# Reshaping a minibinder against a cyanobacterial STAS/SEC14 domain protein

The target is a STAS/SEC14 domain-containing protein from Cyanobacteriota.

Target sequence: MIEYRNNPNNNIVEISVEGKITEADFDHVIAQLKADIEKHGKLRILEEIRSFTGIDPIALWKDVRFGFAHVNDFTHAAVVADAKWMRTFAEAVSSVLSVEVKAFEASQIEAARTWLMNI

Starting binder: QTREERRERIRKFLRRAKRIAKSGSPILKAFAVYTLLFIKAAEEDDPEMADKILSTIEEVADSL

In silico complex, binder last:
Amino acid sequence: MIEYRNNPNNNIVEISVEGKITEADFDHVIAQLKADIEKHGKLRILEEIRSFTGIDPIALWKDVRFGFAHVNDFTHAAVVADAKWMRTFAEAVSSVLSVEVKAFEASQIEAARTWLMNI
Amino acid sequence: QTREERRERIRKFLRRAKRIAKSGSPILKAFAVYTLLFIKAAEEDDPEMADKILSTIEEVADSL
């Protein structure tokens, strides 16, 4: 499941992941991300991982395709997760992309929002 | 699954990705890099998740 939140007054979007990511979940989020990219140009994104149990193969493929096609449409990403390996993964991805990634624990979601707001 | 068994499966996947990348598919190279970072991050703290992601990667490769 993926929840999507945007704000018409800025270029910050939020997603929250819980459990398994399906193809339908990813198609819905991609459509909303594309619309916000068209409206605002470059985005800042908060990715809250409440839990993660798996991802559909086609959703994983689409995730990589979307990221490859839109690598320059994101400037900053805050990753909020209690699982240490998720924060480690986010930092590793940052080392190969131009997106500035900062990782936060779940209890620090408001700090993540503040970091994105004060860029 | 053991770390050695997972490494053997990763090595097999990398040989497939390398063959496909020679055919001029930069998106497949990006897929390989991204998914290997995913497995590397999970492996120490959640090896069951690393196994699951590797199986997912193999399913993607089989459908290409």
């Amino acid at each position: 499941m993926i929840e999507y939140r945007n704000n018409p007054n800025n270029n910050i979007v939020e997603i929250s992941v819980e459990g398994k990511i399906t193809e339908a979940d990813f198609d819905h989020v991609i459509a909303q991300l594309k619309a916000d990219i068209e409206k605002h140009g470059k985005l800042r994104i908060l990715e809250e991982i409440r839990s993660f149990t798996g991802i559909d193969p086609i959703a994983l493929w689409k995730d990589v395709r979307f990221g490859f096609a839109h690598v320059n449409d994101f400037t900053h990403a805050a990753v909020v997760a209690d699982a240490k390996w998720m924060r480690t993964f986010a930092e590793a991805v940052s080392s190969v992309l131009s997106v500035e990634v900062k990782a936060f624990e779940a209890s620090q979601i408001e700090a993540a929002r503040t970091w994105l707001m004060n860029i | 699954q053991t770390r050695e068994e997972r490494r053997e499966r990763i090595r097999k996947f990398l040989r497939r990705a390398k063959r496909i990348a020679k055919s001029g598919s930069p998106i497949l190279k990006a897929f390989a890099v991204y998914t290997l970072l995913f497995i590397k991050a999970a492996e120490e703290d959640d090896p069951e998740m690393a196994d699951k992601i590797l199986s997912t990667i193999e399913e993607v490769a089989d459908s290409l």

All structures and binding effects described here come from computation, not experiment.

## The binder's second helix and the target's aromatic residues

With methionine in place of Phe38 in the binder's second helix, the modelled interface improves. The phenyl ring lies against the target's Phe52, Trp85 and Phe89. Methionine keeps only Phe89, but binder Asp45 now meets Trp85 and hydrogen-bonds to its backbone, so a flexible side chain may let the helix settle better. This variant becomes the parent, the design on which further substitutions are made.

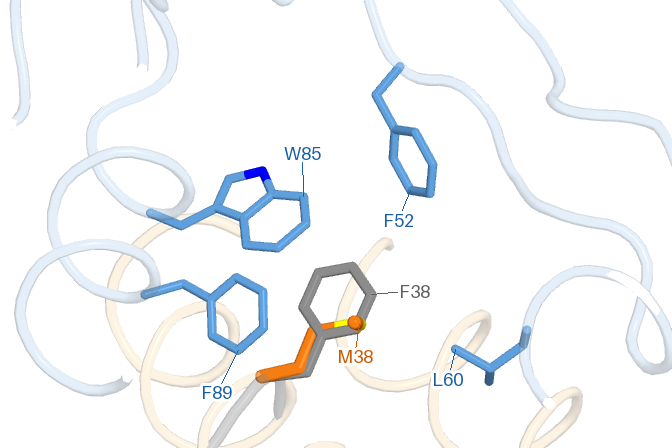
Methionine (orange) in place of binder Phe38 (gray), with target Phe52, Leu60, Trp85 and Phe89 in blue. Each close-up shows one of several predicted models, with close polar atoms joined by dashes; the text counts only contacts that most of the models share.

The next variant combines leucine in place of Ile27, methionine in place of Leu28 and tyrosine in place of Lys52, and its predicted affinity is higher. Leu27 keeps isoleucine's partners, while Met28 reaches target Trp61, where the parent's leucine has no steady contact. Lysine's hydrogen bond to the target backbone at Thr53 gives way to tyrosine's at Ile55, and the tyrosine rests against Gly54. No single substitution can take the credit, and all three carry forward.

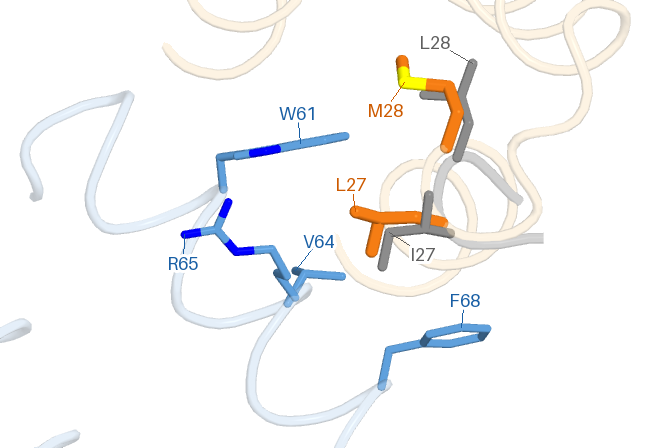
Leucine in place of Ile27 and methionine in place of Leu28, beside target Trp61, Val64, Arg65 and Phe68.

Phenylalanine in place of both Leu27 and Tyr52, with arginine in place of Val60, gives much lower predicted affinity. Positions 27 and 60 keep their partners, but the hydrogen bond to target Ile55 disappears, as do the contacts of binder Tyr34 with target Val93 and binder Thr35 with target Leu60. One plausible cost is arginine's charge against the target's nonpolar Pro57 and Trp61.

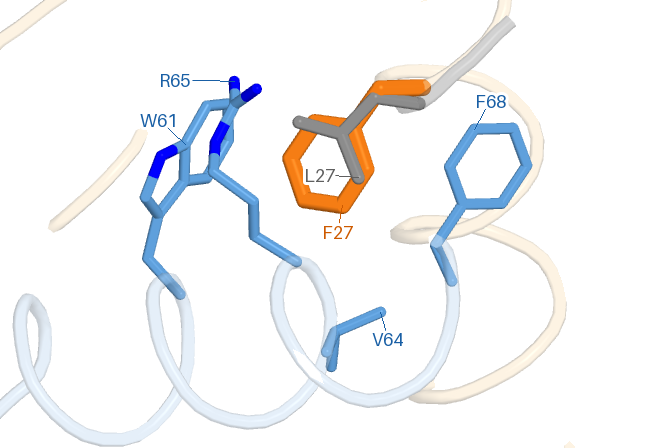
Phenylalanine in place of Leu27, beside target Trp61, Val64, Arg65 and Phe68.

## The third helix and the loops

Valine in place of Ala61 leaves predicted affinity about the same. Neither side chain makes steady contact with the target, so the added bulk probably has nothing to cover. The parent stays.

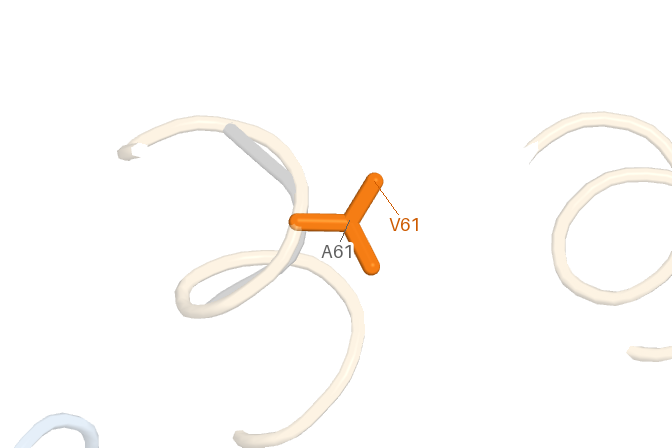
Valine in place of Ala61, with no target residue near enough to draw.

A variant with leucine in place of Pro26, glycine in place of Asp46 and methionine in place of Thr56 underperforms in silico. Positions 26 and 56 still meet target Phe68 and Pro57, respectively. Binder Glu44 gains a hydrogen bond to target Thr88, but Thr35 loses target Leu60, and Asp45 shifts from target Lys84 to Trp85. Removing proline and adding glycine may loosen the binder's backbone.

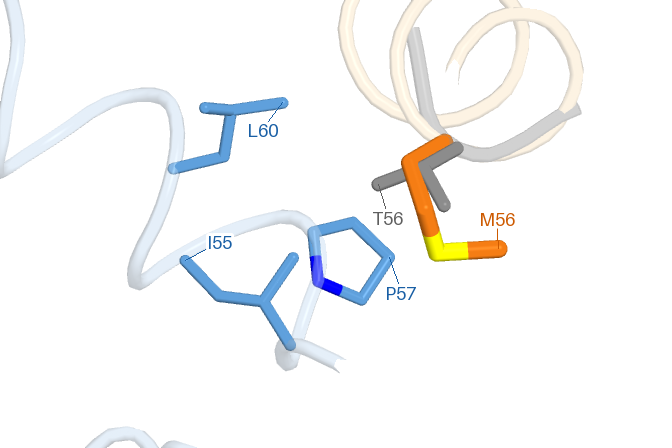
Methionine in place of Thr56, near target Ile55, Pro57 and Leu60.

With asparagine in place of Ser25, the design is predicted to bind more tightly. Serine in this loop has no steady partner, whereas the longer asparagine reaches target Trp61. That gain seems to outweigh the contacts that binder Pro26, Leu27 and Tyr34 lose with target Phe68, Val64 and Val93, respectively. This is the new parent.

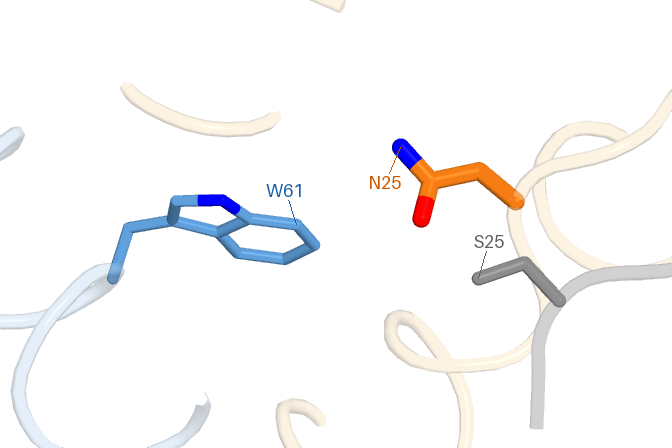
Asparagine in place of Ser25, next to target Trp61.

## Along both helices, around target Trp85 and Phe89

Methionine in place of Leu37, valine in place of Thr56 and glutamine in place of Leu64 come together, and the modelled interface deteriorates sharply. In the parent, these positions touch target Phe89, Pro57 and Trp61, respectively. The variant cannot be placed reliably on the target, so its contacts offer no explanation, though polar glutamine may be a poorer partner for tryptophan.

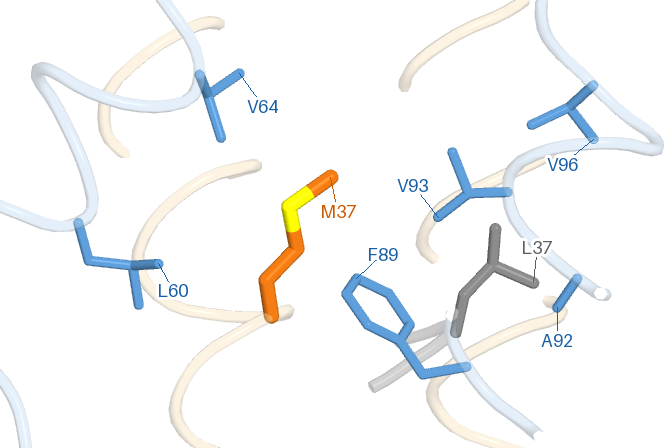
Methionine in place of Leu37, overlaid on the parent's pose near target Phe89, Ala92, Val93 and Val96.

Glutamate in place of Asp45 performs much like the parent in silico and is not kept. Aspartate rests against target Lys84, while the longer glutamate only grazes Lys84 and Trp85. Close packing here appears dispensable.

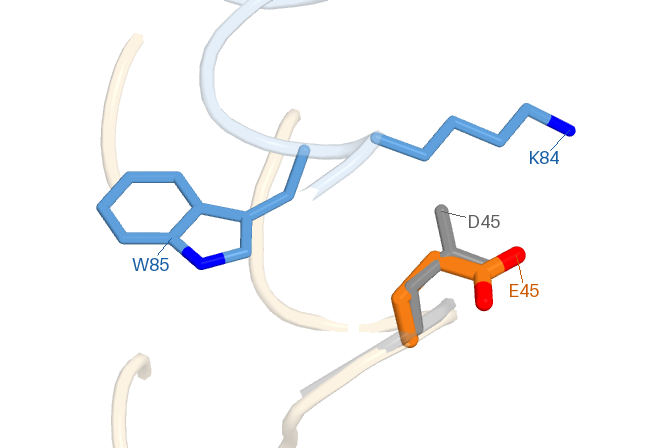
Glutamate in place of Asp45, near target Lys84 and Trp85.

With isoleucine in place of Met28, tryptophan in place of Tyr52 and leucine in place of Ile53, the design is predicted to bind far more weakly. Ile28 still touches target Trp61, but binder Asn25 no longer does. Trp52 covers target Gly54 and Ile55 without tyrosine's hydrogen bond, and Leu53 reaches target Phe52 as well as Trp85. The branched isoleucine or the bulky tryptophan may shift how the binder sits.

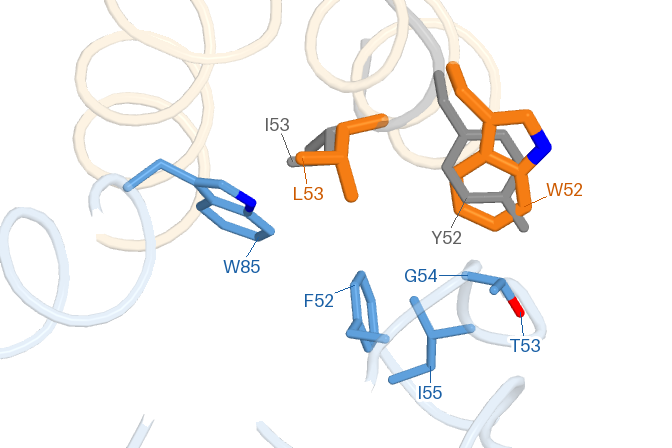
Tryptophan in place of Tyr52 and leucine in place of Ile53, with target Phe52, Gly54, Ile55 and Trp85.

Methionine in place of Ile57 lowers predicted affinity. Isoleucine just brushes target Leu60, methionine finds no steady partner, and binder Asp45 loses target Lys84. These small changes hardly explain the result; isoleucine may help support the binder's own fold.

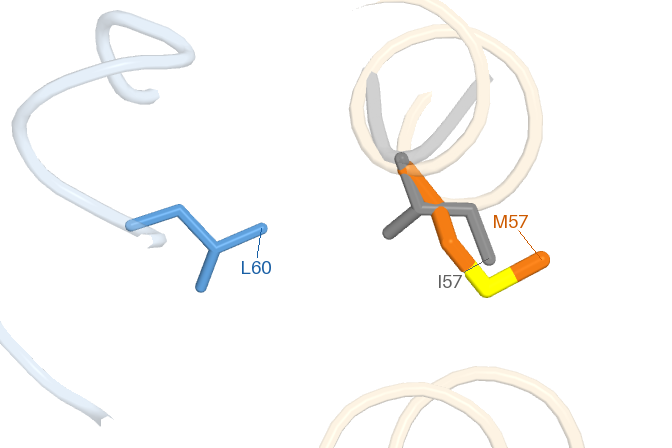
Methionine in place of Ile57, near target Leu60.

On its own, methionine in place of Leu37 leaves predicted affinity essentially unchanged, and the parent stands. Leucine touches only target Phe89, while methionine also reaches Ala92, Val93 and Val96, so broader contact need not mean a better design. The earlier large loss involving Met37 therefore probably depends on binder Val56, Gln64 or the combination.

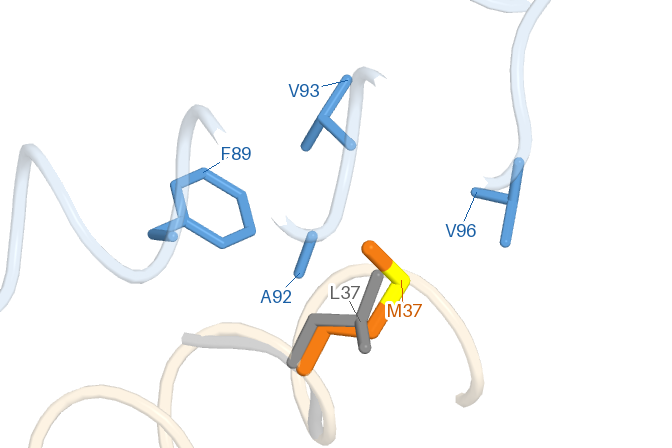
Methionine in place of Leu37, with target Phe89, Ala92, Val93 and Val96.

Another variant carries isoleucine in place of Met28, glutamate in place of Asp45 and tryptophan in place of Tyr52. It underperforms badly in silico. Glu45 forms a salt bridge with target Lys84 and a hydrogen bond to the backbone of target Trp85, yet Trp52 has no steady contact and Asn25 again loses target Trp61. Both variants pairing Ile28 with Trp52 fare very poorly, which casts suspicion on these two without separating them.

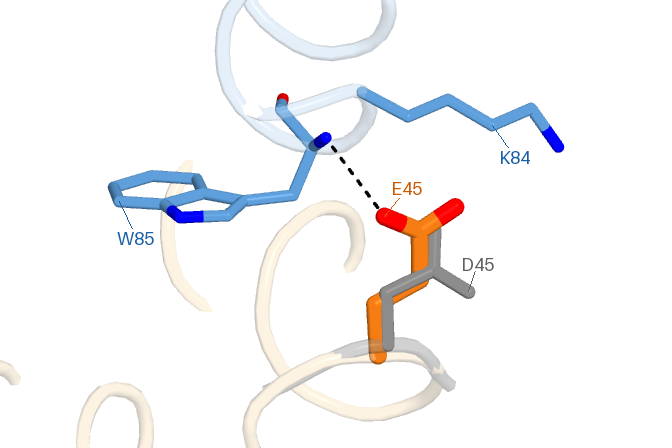
Glutamate in place of Asp45, beside target Lys84 and Trp85.

Leucine in place of Ile53, taken alone, is neutral in silico and is not adopted. Both isomers lie against target Trp85, which seems to accept either shape. This further points to Ile28 or Trp52 as the trouble in the earlier variant containing Leu53.

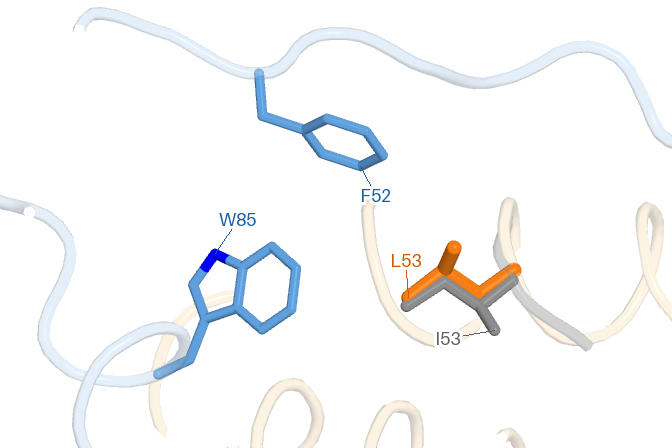
Leucine in place of Ile53, near target Phe52 and Trp85.

With isoleucine in place of Ala41, the modelled interface holds level, so alanine stays. The larger side chain adds target Trp85 to Thr88 and Phe89. Meanwhile binder Thr35, Asp45 and Ile53 lose target Leu60, Lys84 and Trp85, respectively, which may cancel the gain.

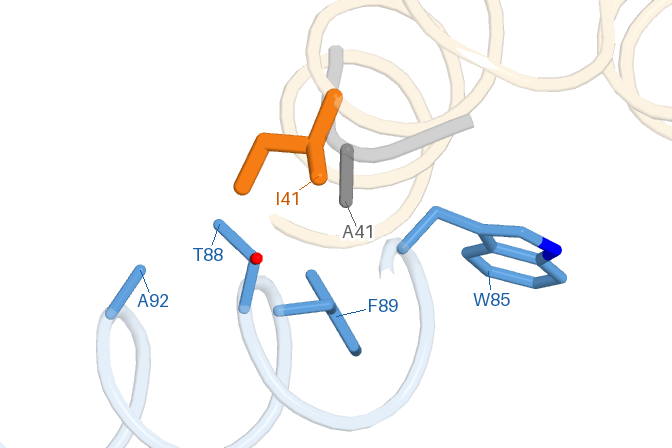
Isoleucine in place of Ala41, with target Trp85, Thr88, Phe89 and Ala92.

## Target Pro57 and the loop before it

Lysine in place of Glu59 makes little difference to predicted affinity and is not retained. Both residues lean on target Pro57, suggesting that the contact relies on their hydrocarbon stems more than their charge.

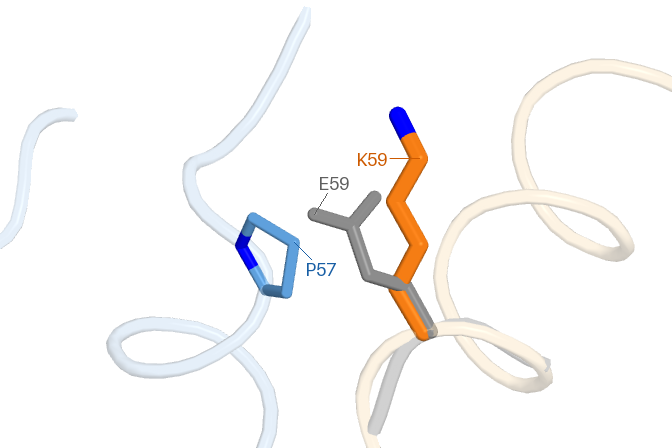
Lysine in place of Glu59, next to target Pro57.

Leucine in place of Tyr52 roughly matches the parent in silico, and tyrosine remains. Leucine only skims target Thr53 and Gly54, and the hydrogen bond to target Ile55 is gone. Losing that bond is thus unlikely, by itself, to explain the large drops in variants with phenylalanine or tryptophan here.

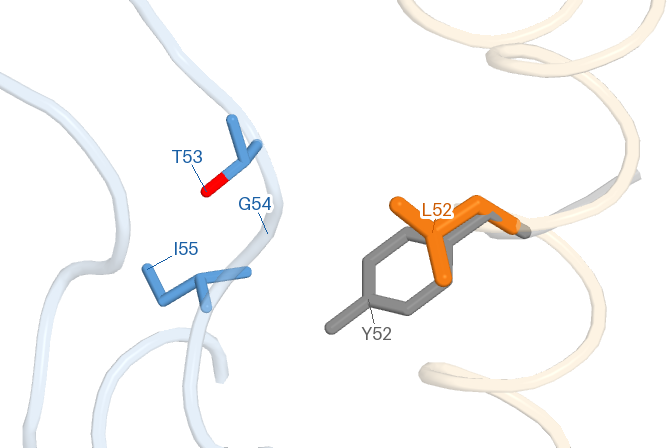
Leucine in place of Tyr52, near target Thr53, Gly54 and Ile55.

## The whole interface

The best design carries Asn25, Leu27, Met28, Met38 and Tyr52. It far outperforms the starting binder in silico, and its interface is modelled with confidence.

Final binder: QTREERRERIRKFLRRAKRIAKSGNPLMKAFAVYTLLMIKAAEEDDPEMADYILSTIEEVADSL

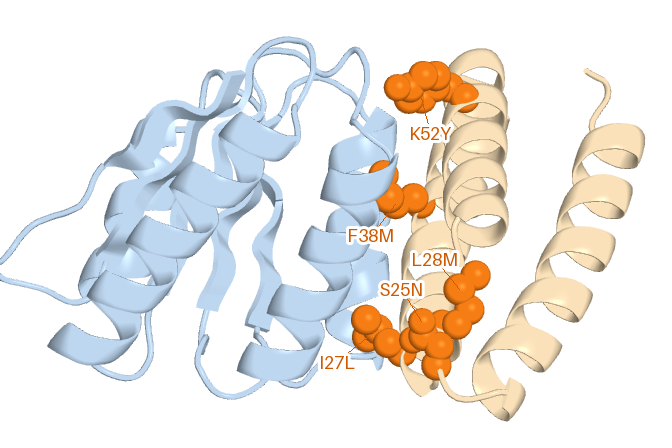
The final complex, with the target pale blue, the binder pale orange and side chains that differ from the start as orange spheres.

The predictions favor a largely nonpolar binder face that covers the target's aromatic residues. Binder Asn25, Leu27, Met28, Phe31, Val60 and Leu64 surround target Trp61, and asparagine's reach at position 25 helps on its own. Against target Trp85 and Phe89, flexible methionine is preferred to phenylalanine at position 38, with binder Leu37, Ala41, Ala42, Met49 and Ile53 completing the patch. Binder Tyr34, never varied, supplies a hydrogen bond to target Asp63.

Positions 37, 41 and 53 tolerate the other nonpolar residues tried, 52 accepts tyrosine or leucine, 45 either acid, and 59 either charge. The predictions argue against methionine at 57 and against pairing isoleucine at 28 with tryptophan at 52. More tentatively, since these appear only in combinations, they discourage replacing Thr56 or setting charged or polar side chains against target Trp61 at positions 60 and 64.